Q: How does a nanobody grip a site where hydrophobic side chains lie among charges and amides that need partners once buried? The target is the DNA-binding protein Ner from the Mu-like prophage FluMu.

Target: MSVLEKPKKTAEQDWHRADILAELKKNGWSLRSLAKEGQVSYNTLKTVLDKSYPKMERLVANAIGVPPEVIWAGRFAERNKRPTLQHKY

Starting nanobody: DVQLVESGGGLVQAGGSLRLSCAASGFTIIDYNMYWGRQAPGKGREWVSGISAGQGRTYYADSVKGRFTISRDNAKNTLYLQMNNLKPEDTALYYCARRDIFDPRNIYWGQGTQVTVSS

Structure prediction before any mutation:
């Protein structure tokens, strides 16, 4: 079963960090190997597990194969409450 | 040139099934994350399902879990979406997309195929 399918409360909730790491591993990535290929430091990438960080969220989500709002639904809900402060690419 | 062409849409009664296809050219689908999305009239785009590069792990939006199945045929370079137990709220333009792991601006979309579910 996909890690995205949680009992009852998956829609407005972030994944647990253990689930993120497990799904990365199932897709062939450690944080260290992903950081190396993404040309960022391990410590920079690791902060995404603790803090809102849109660029690192996309790196992790792309490595898994889902949109970042699937992993961090709560973070994205908080961003949508502040429409005047939008992150650009 | 990268090209994605969706087909298999149509008009179907509620409870029915459709199989969408997305023929890819200009790249090999196993090397990329592939997605299905949809856009209902007057609404924004909604991610529906994805299949990861390489190992092909599959993911689904809660609204379609248990009803839709994403798959790919690497020999035909084609992505599929099997849609069962269709509901009127599944009515939308369905499109496939490719996204690079390390280039977030490199997203390719098809033109889409219309699915209309009558009650």
């Amino acid at each position: 079963m996909s890690v995205l399918e949680k009992p009852k409360k998956t829609a407005e909730q972030d994944w647990h960090r253990a689930d993120i790491l497990a799904e990365l591993k199932k897709n062939g990535w450690s944080l260290r190997s992903l950081a190396k290929e993404g040309q960022v430091s391990y410590n920079t990438l690791k902060t995404v597990l603790d803090k809102s960080y849109p660029k690192m969220e996309r790196l992790v989500a792309n490595a898994i194969g889902v949109p970042p709002e699937v992993i961090w639904a709560g973070r994205f809900a908080e961003r949508n409450k502040r429409p005047t402060l939008q992150h650009k690419y | 040139d990268v090209q994605l062409v969706e087909s298999g849409g149509g008009l179907v009664q509620a409870g029915g099934s459709l199989r969408l296809s997305c023929a890819a050219s200009g790249f090999t689908i196993i090397d990329y994350n592939m997605y299905w999305g949809r856009q209902a009239p007057g609404k924004g785009r909604e991610w529906v399902s994805g299949i990861s590069a390489g190992q092909g792990r599959t993911y689904y939006a809660d609204s379609v879990k248990g009803r839709f199945t994403i798959s790919r045929d690497n020999a035909k370079n084609t992505l599929y979406l099997q849609m069962n137990n269709l509901k009127p709220e599944d009515t939308a333009l369905y499109y496939c997309a490719r996204r690079d792991i390390f280039d977030p601006r490199n997203i390719y979309w098809g033109q889409g195929t219309q699915v209309t579910v009558s009650s």

A: It has to match both shape and polarity. All structures and binding changes here are computed, with none measured in the lab. Each round mutates the incumbent, the best design so far, and is compared with it.

Q: The binder's Gln55, in CDR2, grazes target Lys26, Asn27 and Gly28. What is the expected outcome of Q55D?

A: Probably much weaker binding, with no reliable pose. A carboxylate may be costly to strip of water here.

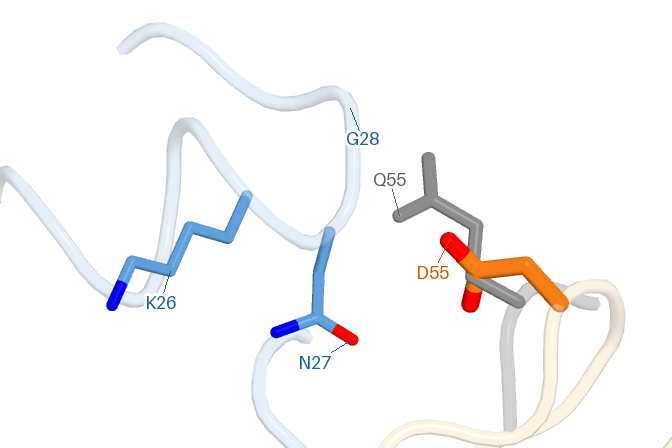
Q55D, with the old side chain gray, the new one orange, and target Lys26, Asn27 and Gly28 blue. Only one of the repeated predictions is pictured each time, with dashes for its possible hydrogen bonds; a bond that most other predictions lack is treated as absent in the text.

Q: In CDR2, Arg57 salt-bridges target Glu23, Thr58 has no steady contact, and Tyr59 hydrogen-bonds to target Glu23 and Asn27. Do R57N, T58L and Y59S together hurt?

A: Yes, predicted binding falls sharply and the placement becomes uncertain. Shortening two contacting side chains is a plausible cause, but the mutations cannot be separated.

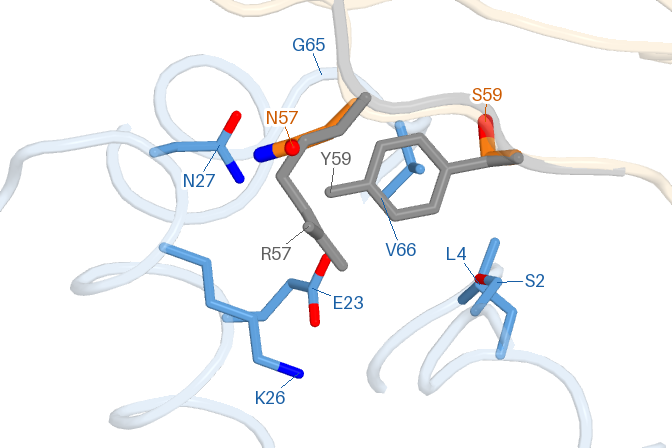
Y59S and R57N overlaid on the earlier pose, near target Glu23, Lys26 and Asn27.

Q: CDR2's Ser52 hydrogen-bonds to target Asn27. Up, down or flat for S52T?

A: Far down in the prediction, with no dependable pose. Threonine keeps the hydroxyl, so its extra methyl probably lacks room.

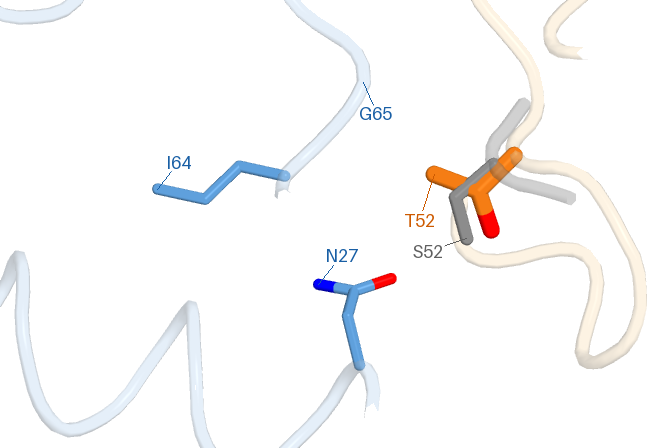
S52T beside target Asn27, Ile64 and Gly65.

Q: CDR3's Arg99 brushes target Arg58 and Asn62. What should R99S do alongside S52H and R57S, which replace partners of target Asn27 and Glu23?

A: Probably weaken binding greatly. No trustworthy complex emerges. Histidine may crowd its position while the serines lose reach, though no single cause is isolated.

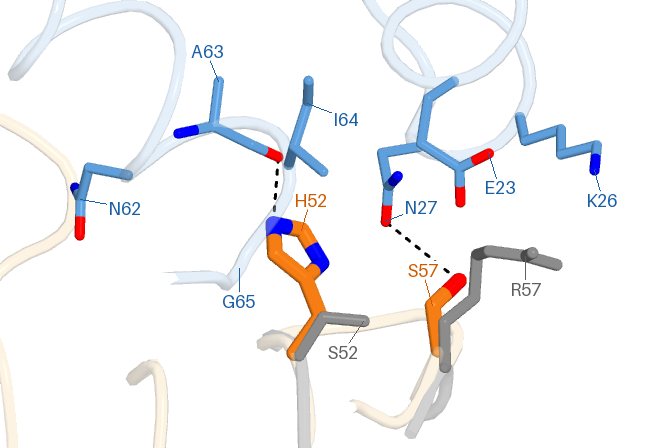
S52H and R57S near target Glu23, Lys26 and Asn27.

Q: Asp100 in CDR3 hardly meets target Asn62. Does D100T hurt?

A: No, predicted binding is essentially unchanged, and the incumbent stays. Threonine is equally peripheral. Binder Ile101 loses its backbone hydrogen bond to target Asn62, apparently at little cost.

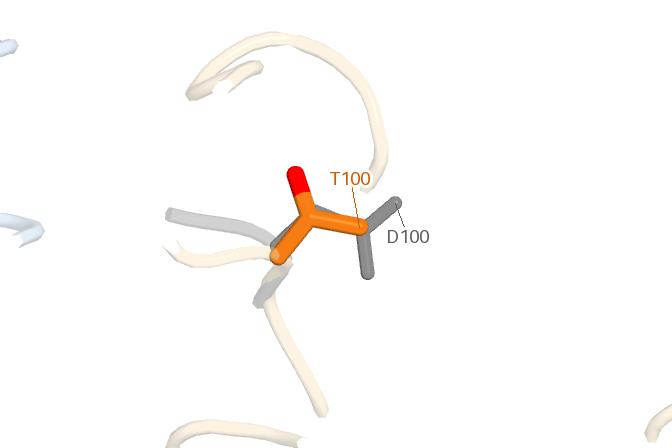
D100T, with no target residue close enough to draw.

Q: Back at the binder's Gln55, loosely touching target Lys26 through Gly28: up, down or flat for Q55V?

A: Up, by prediction, and Q55V joins the incumbent. Valine rests against target Asn27. A compact, uncharged side chain may settle there more easily than glutamine or aspartate.

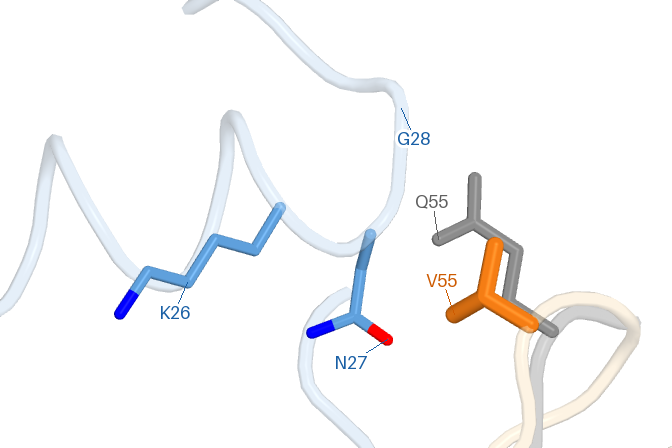
Q55V beside target Lys26, Asn27 and Gly28.

Q: Tyr35 in CDR1 lies against target Gly65. What is expected of Y35N?

A: Probably unchanged binding, so tyrosine stays. Asparagine only skims that glycine, suggesting that the ring's contact matters little in this design.

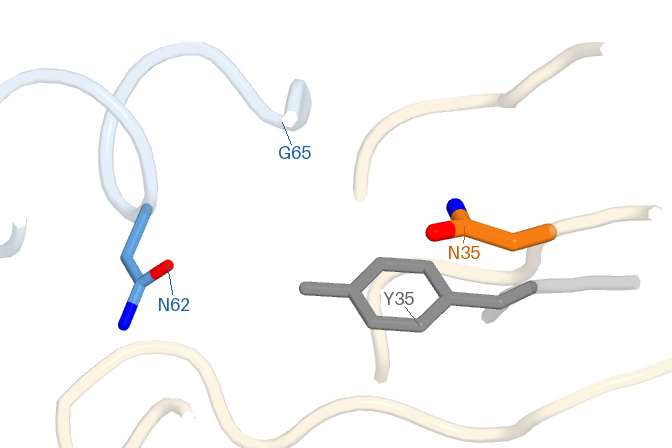
Y35N near target Asn62 and Gly65.

Q: CDR3's Ile101 hydrogen-bonds through its backbone to target Asn62. Does I101P hurt?

A: No, modelled binding holds level, and isoleucine is kept. The bond survives, presumably through the carbonyl, since proline has no backbone NH.

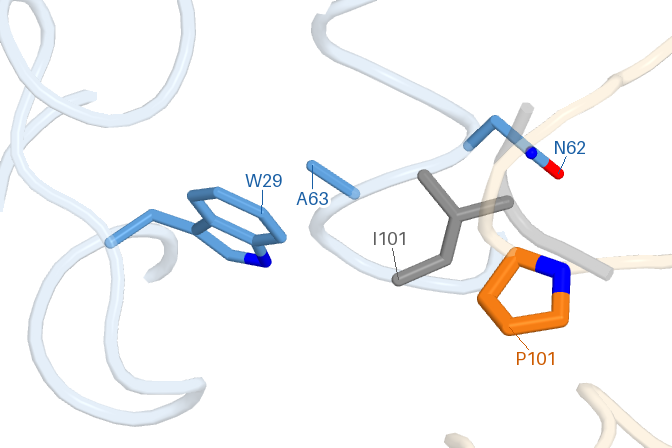
I101P near target Trp29, Asn62 and Ala63.

Q: CDR1's Asn33 hydrogen-bonds to the backbone of target Asn62. Up, down or flat for N33F?

A: Steeply down, the prediction says, with no settled pose. Phenylalanine cannot make that bond and may be too bulky.

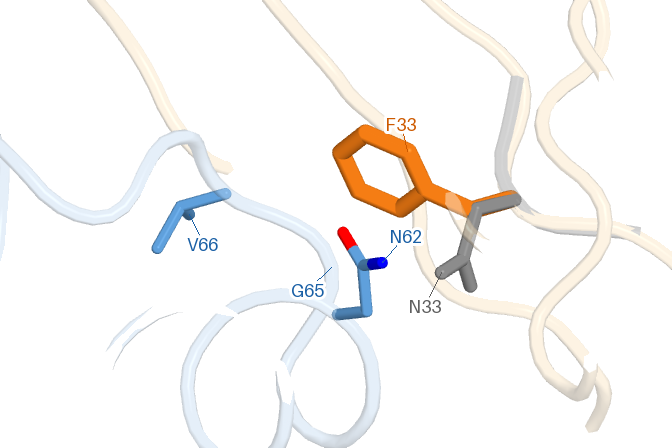
N33F overlaid on the earlier pose, near target Asn62, Gly65 and Val66.

Q: The binder's Arg57 pairs with target Glu23 and lies along Lys26 and Asn27, despite the lysine's like charge. What should R57S alone do?

A: Probably diminish binding severely. The nanobody has no clear placement, perhaps because serine is too short to cover that surface.

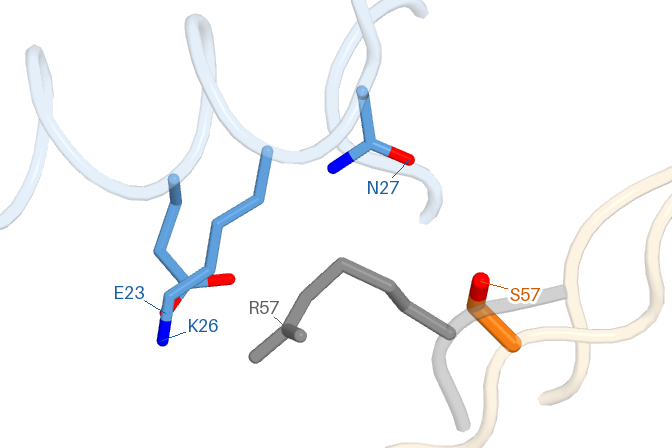
R57S beside target Glu23, Lys26 and Asn27.

Q: Pro104 in CDR3 makes no lasting target contact. Does P104L hurt?

A: No, it greatly helps predicted binding and enters the incumbent. Leucine nestles against target Lys55, Arg58 and Leu59, and its backbone hydrogen-bonds to Arg58. Binder Tyr35 and Arg99 also gain packing on target Val66 and Asn62, respectively. Leucine likely covers exposed hydrocarbon, including the stems of the charged residues, while replacing proline frees the backbone.

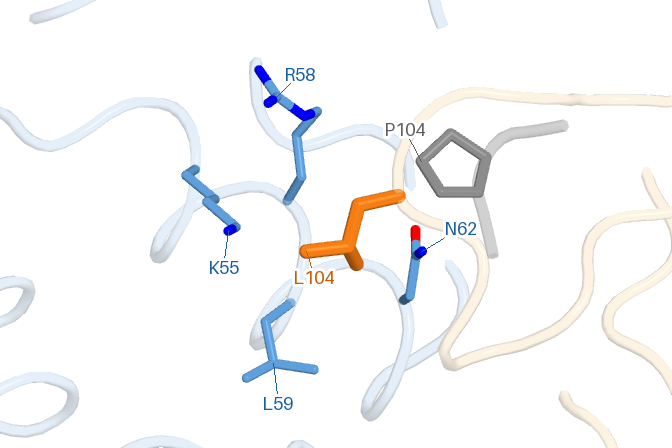
P104L, with the old binder overlaid on the new pose, near target Lys55, Arg58 and Leu59.

Q: CDR3's Phe102 sits among target Trp29, Leu34, Glu37, Gly38 and Leu59. Up, down or flat for F102S with Y59S and L104M, which alter partners of target Glu23 and Arg58?

A: Far down, as computed, leaving no credible pose. Losing two aromatic rings probably removes much of the packing, though each mutation's share is unknown.

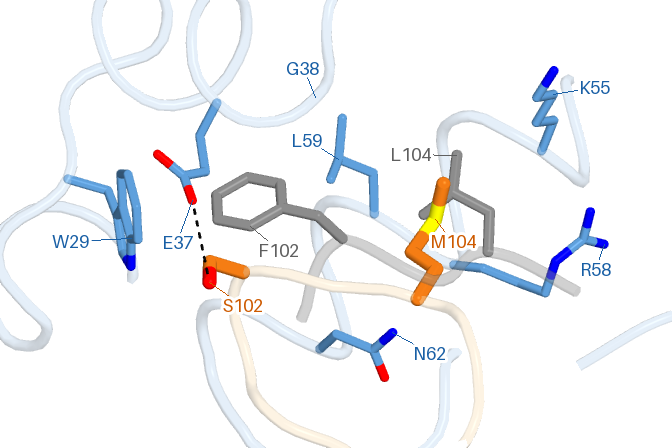
L104M and F102S near target Trp29, Glu37, Arg58 and Leu59.

Q: The binder's Arg99 now leans on target Asn62. What is the expected result of R99L?

A: Probably much poorer binding. Leucine scarcely reaches that asparagine, and binder Ile101 and Leu104 lose their backbone hydrogen bonds, although Tyr35 and Asp100 gain bonds. Arginine may help hold CDR3 in shape.

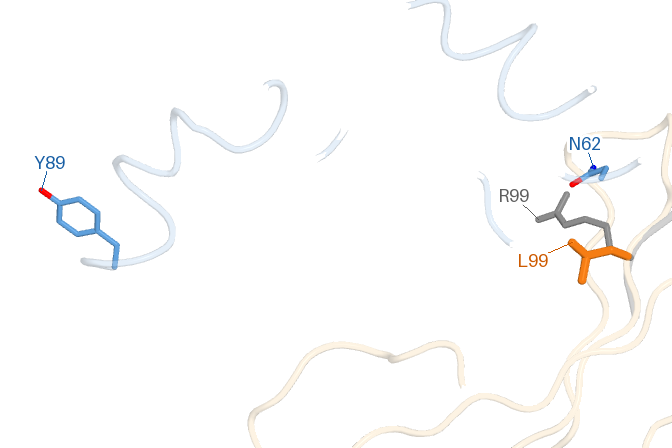
R99L near target Asn62 and Tyr89.

Q: The binder's Tyr35 now covers target Gly65 and Val66. Does Y35S hurt?

A: Yes, predicted binding drops. Serine merely grazes target Tyr89, and binder Leu104 loses its bond to target Arg58. Since asparagine is tolerated earlier, serine may be too small, or the position may matter more after P104L.

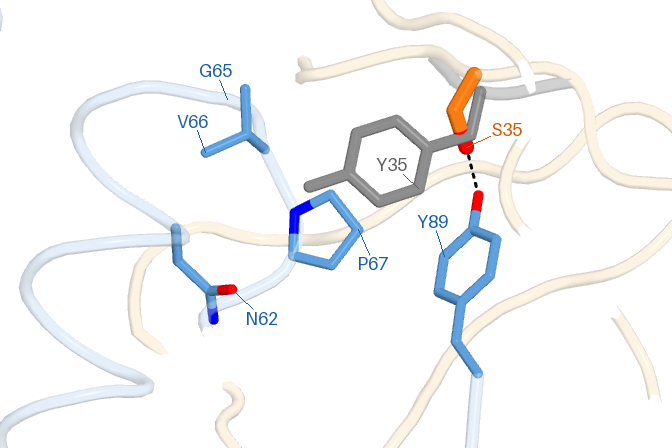
Y35S near target Gly65, Val66 and Tyr89.

Q: The binder's Asn33 still bonds to the backbone of target Asn62. Up, down or flat for N33E?

A: Sharply down in the prediction, with the pose unresolved. Glutamate is longer and charged and, like phenylalanine, lacks the hydrogen-bond donor this spot seems to need.

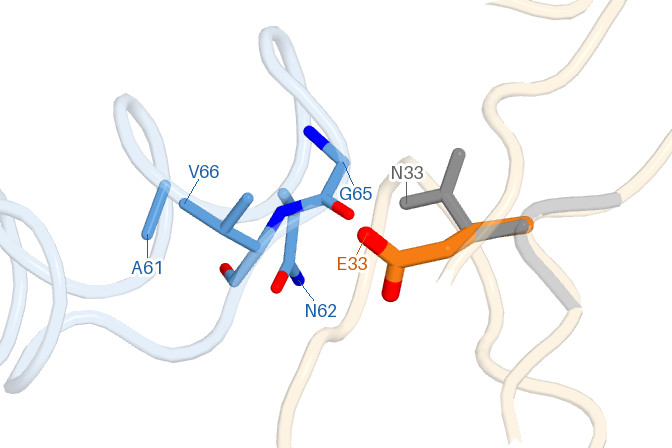
N33E overlaid on the earlier pose, near target Ala61, Asn62 and Gly65.

Q: Binder Arg57 pairs with target Glu23, while Phe102 and Leu104 both contact target Leu59. What is expected from R57F, F102N and L104I together?

A: Probably a large loss of binding. No convincing pose remains. A polar asparagine on the hydrophobic patch is one suspect, but any of the three could contribute.

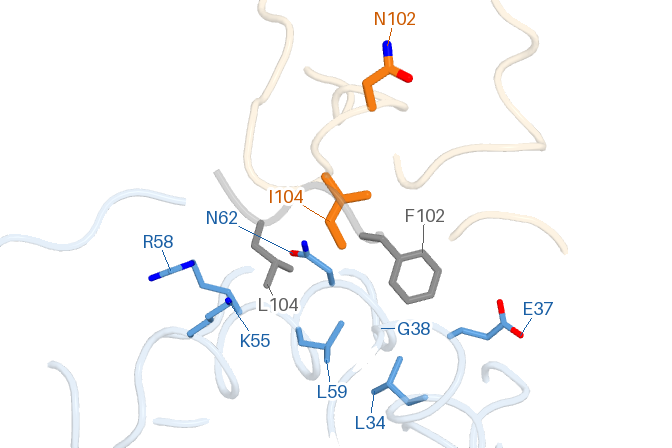
L104I and F102N overlaid on the earlier pose, near target Leu34, Arg58 and Leu59.

Q: Binder Tyr35 contacts target Gly65 and Val66, Asp100 brushes target Asn62, and CDR3's Arg105 has no stable partner. Do Y35H, D100A and R105E hurt?

A: No, they help predicted binding, and all three join the incumbent. Histidine and alanine touch only lightly. Binder Glu105 salt-bridges target Arg58, Asp103 gains a backbone hydrogen bond to target Asn62, and Ile101 loses packing on target Ala63. The charge reversal plausibly suits this basic stretch, but its effect is not isolated.

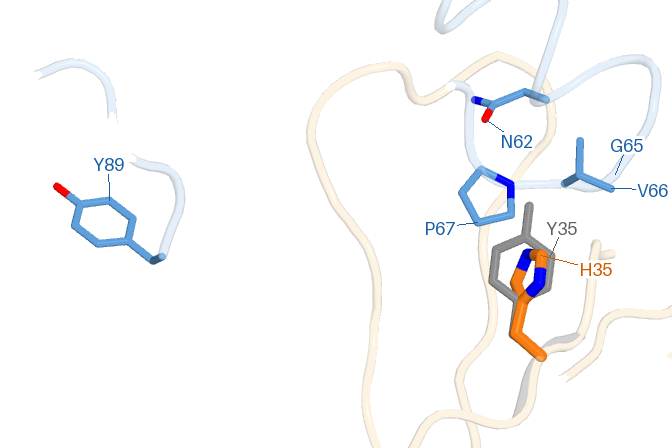
Y35H near target Gly65, Val66 and Pro67.

Q: The binder's Tyr59 bonds to target Glu23 and Asn27 and presses on Ile64 and Val66. Up, down or flat for Y59L?

A: Far down, as modelled. Leucine keeps only the contact with target Val66, so hydrophobicity alone seems unable to replace a ring tipped with a hydroxyl.

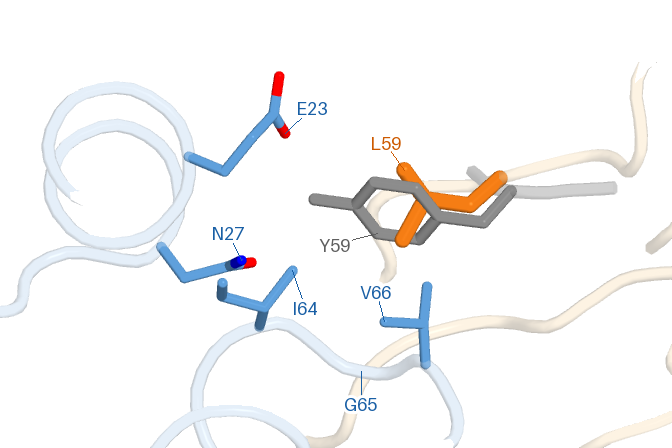
Y59L beside target Glu23, Asn27, Ile64 and Val66.

Q: The binder's Arg57 still bridges to target Glu23 and lines Lys26 and Asn27. What should R57Q do?

A: Probably leave binding unchanged, so the incumbent stands. Glutamine keeps the packing without the salt bridge, and binder Glu105 also loses its bridge to target Arg58. Given serine's result, reach appears to matter more here than charge.

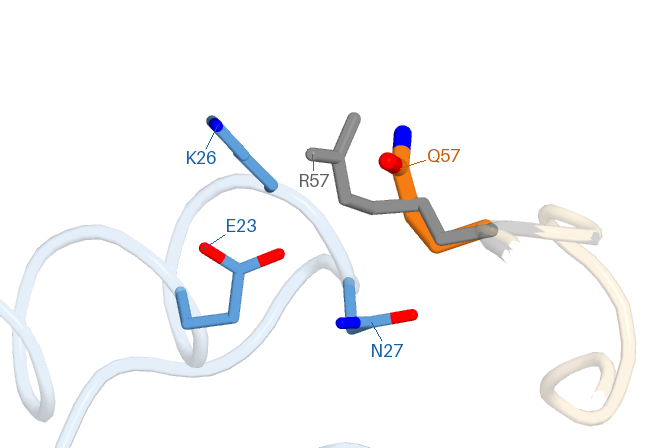
R57Q beside target Glu23, Lys26 and Asn27.

Q: Which design comes out best overall?

A: The one carrying Y35H, Q55V, D100A, P104L and R105E. It is predicted to bind far better than the start, with a confidently modelled interface.

Its sequence: DVQLVESGGGLVQAGGSLRLSCAASGFTIIDYNMHWGRQAPGKGREWVSGISAGVGRTYYADSVKGRFTISRDNAKNTLYLQMNNLKPEDTALYYCARRAIFDLENIYWGQGTQVTVSS

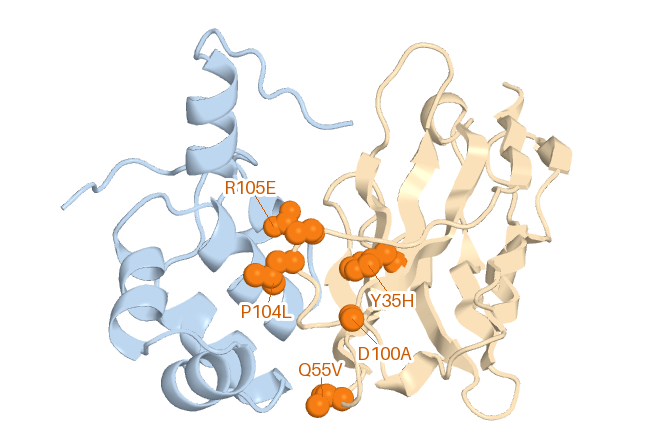
The final complex, with the target pale blue, the binder pale orange, and side chains that differ from the start as orange spheres.

Q: What does this target want from a binder?

A: The predictions favor hydrophobic packing around closely fitted polar contacts. Binder Phe102 and Leu104 cover the patch around target Leu59, while framework Trp47, never varied, rests on target Val66, Pro67 and Val70. Around target Asn27, they favor a small serine at binder position 52, valine at 55, a long arginine or glutamine at 57, and tyrosine at 59. Target Asn62 is best met by binder Asn33, Arg99 and the CDR3 backbone.

Binder positions 100 and 101 look more forgiving, and the salt bridges from 57 and 105 appear dispensable. The predictions argue against extra bulk at 33 or 52, acids at 33 or 55, serine at 35 or 57, and leucine at 59 or 99.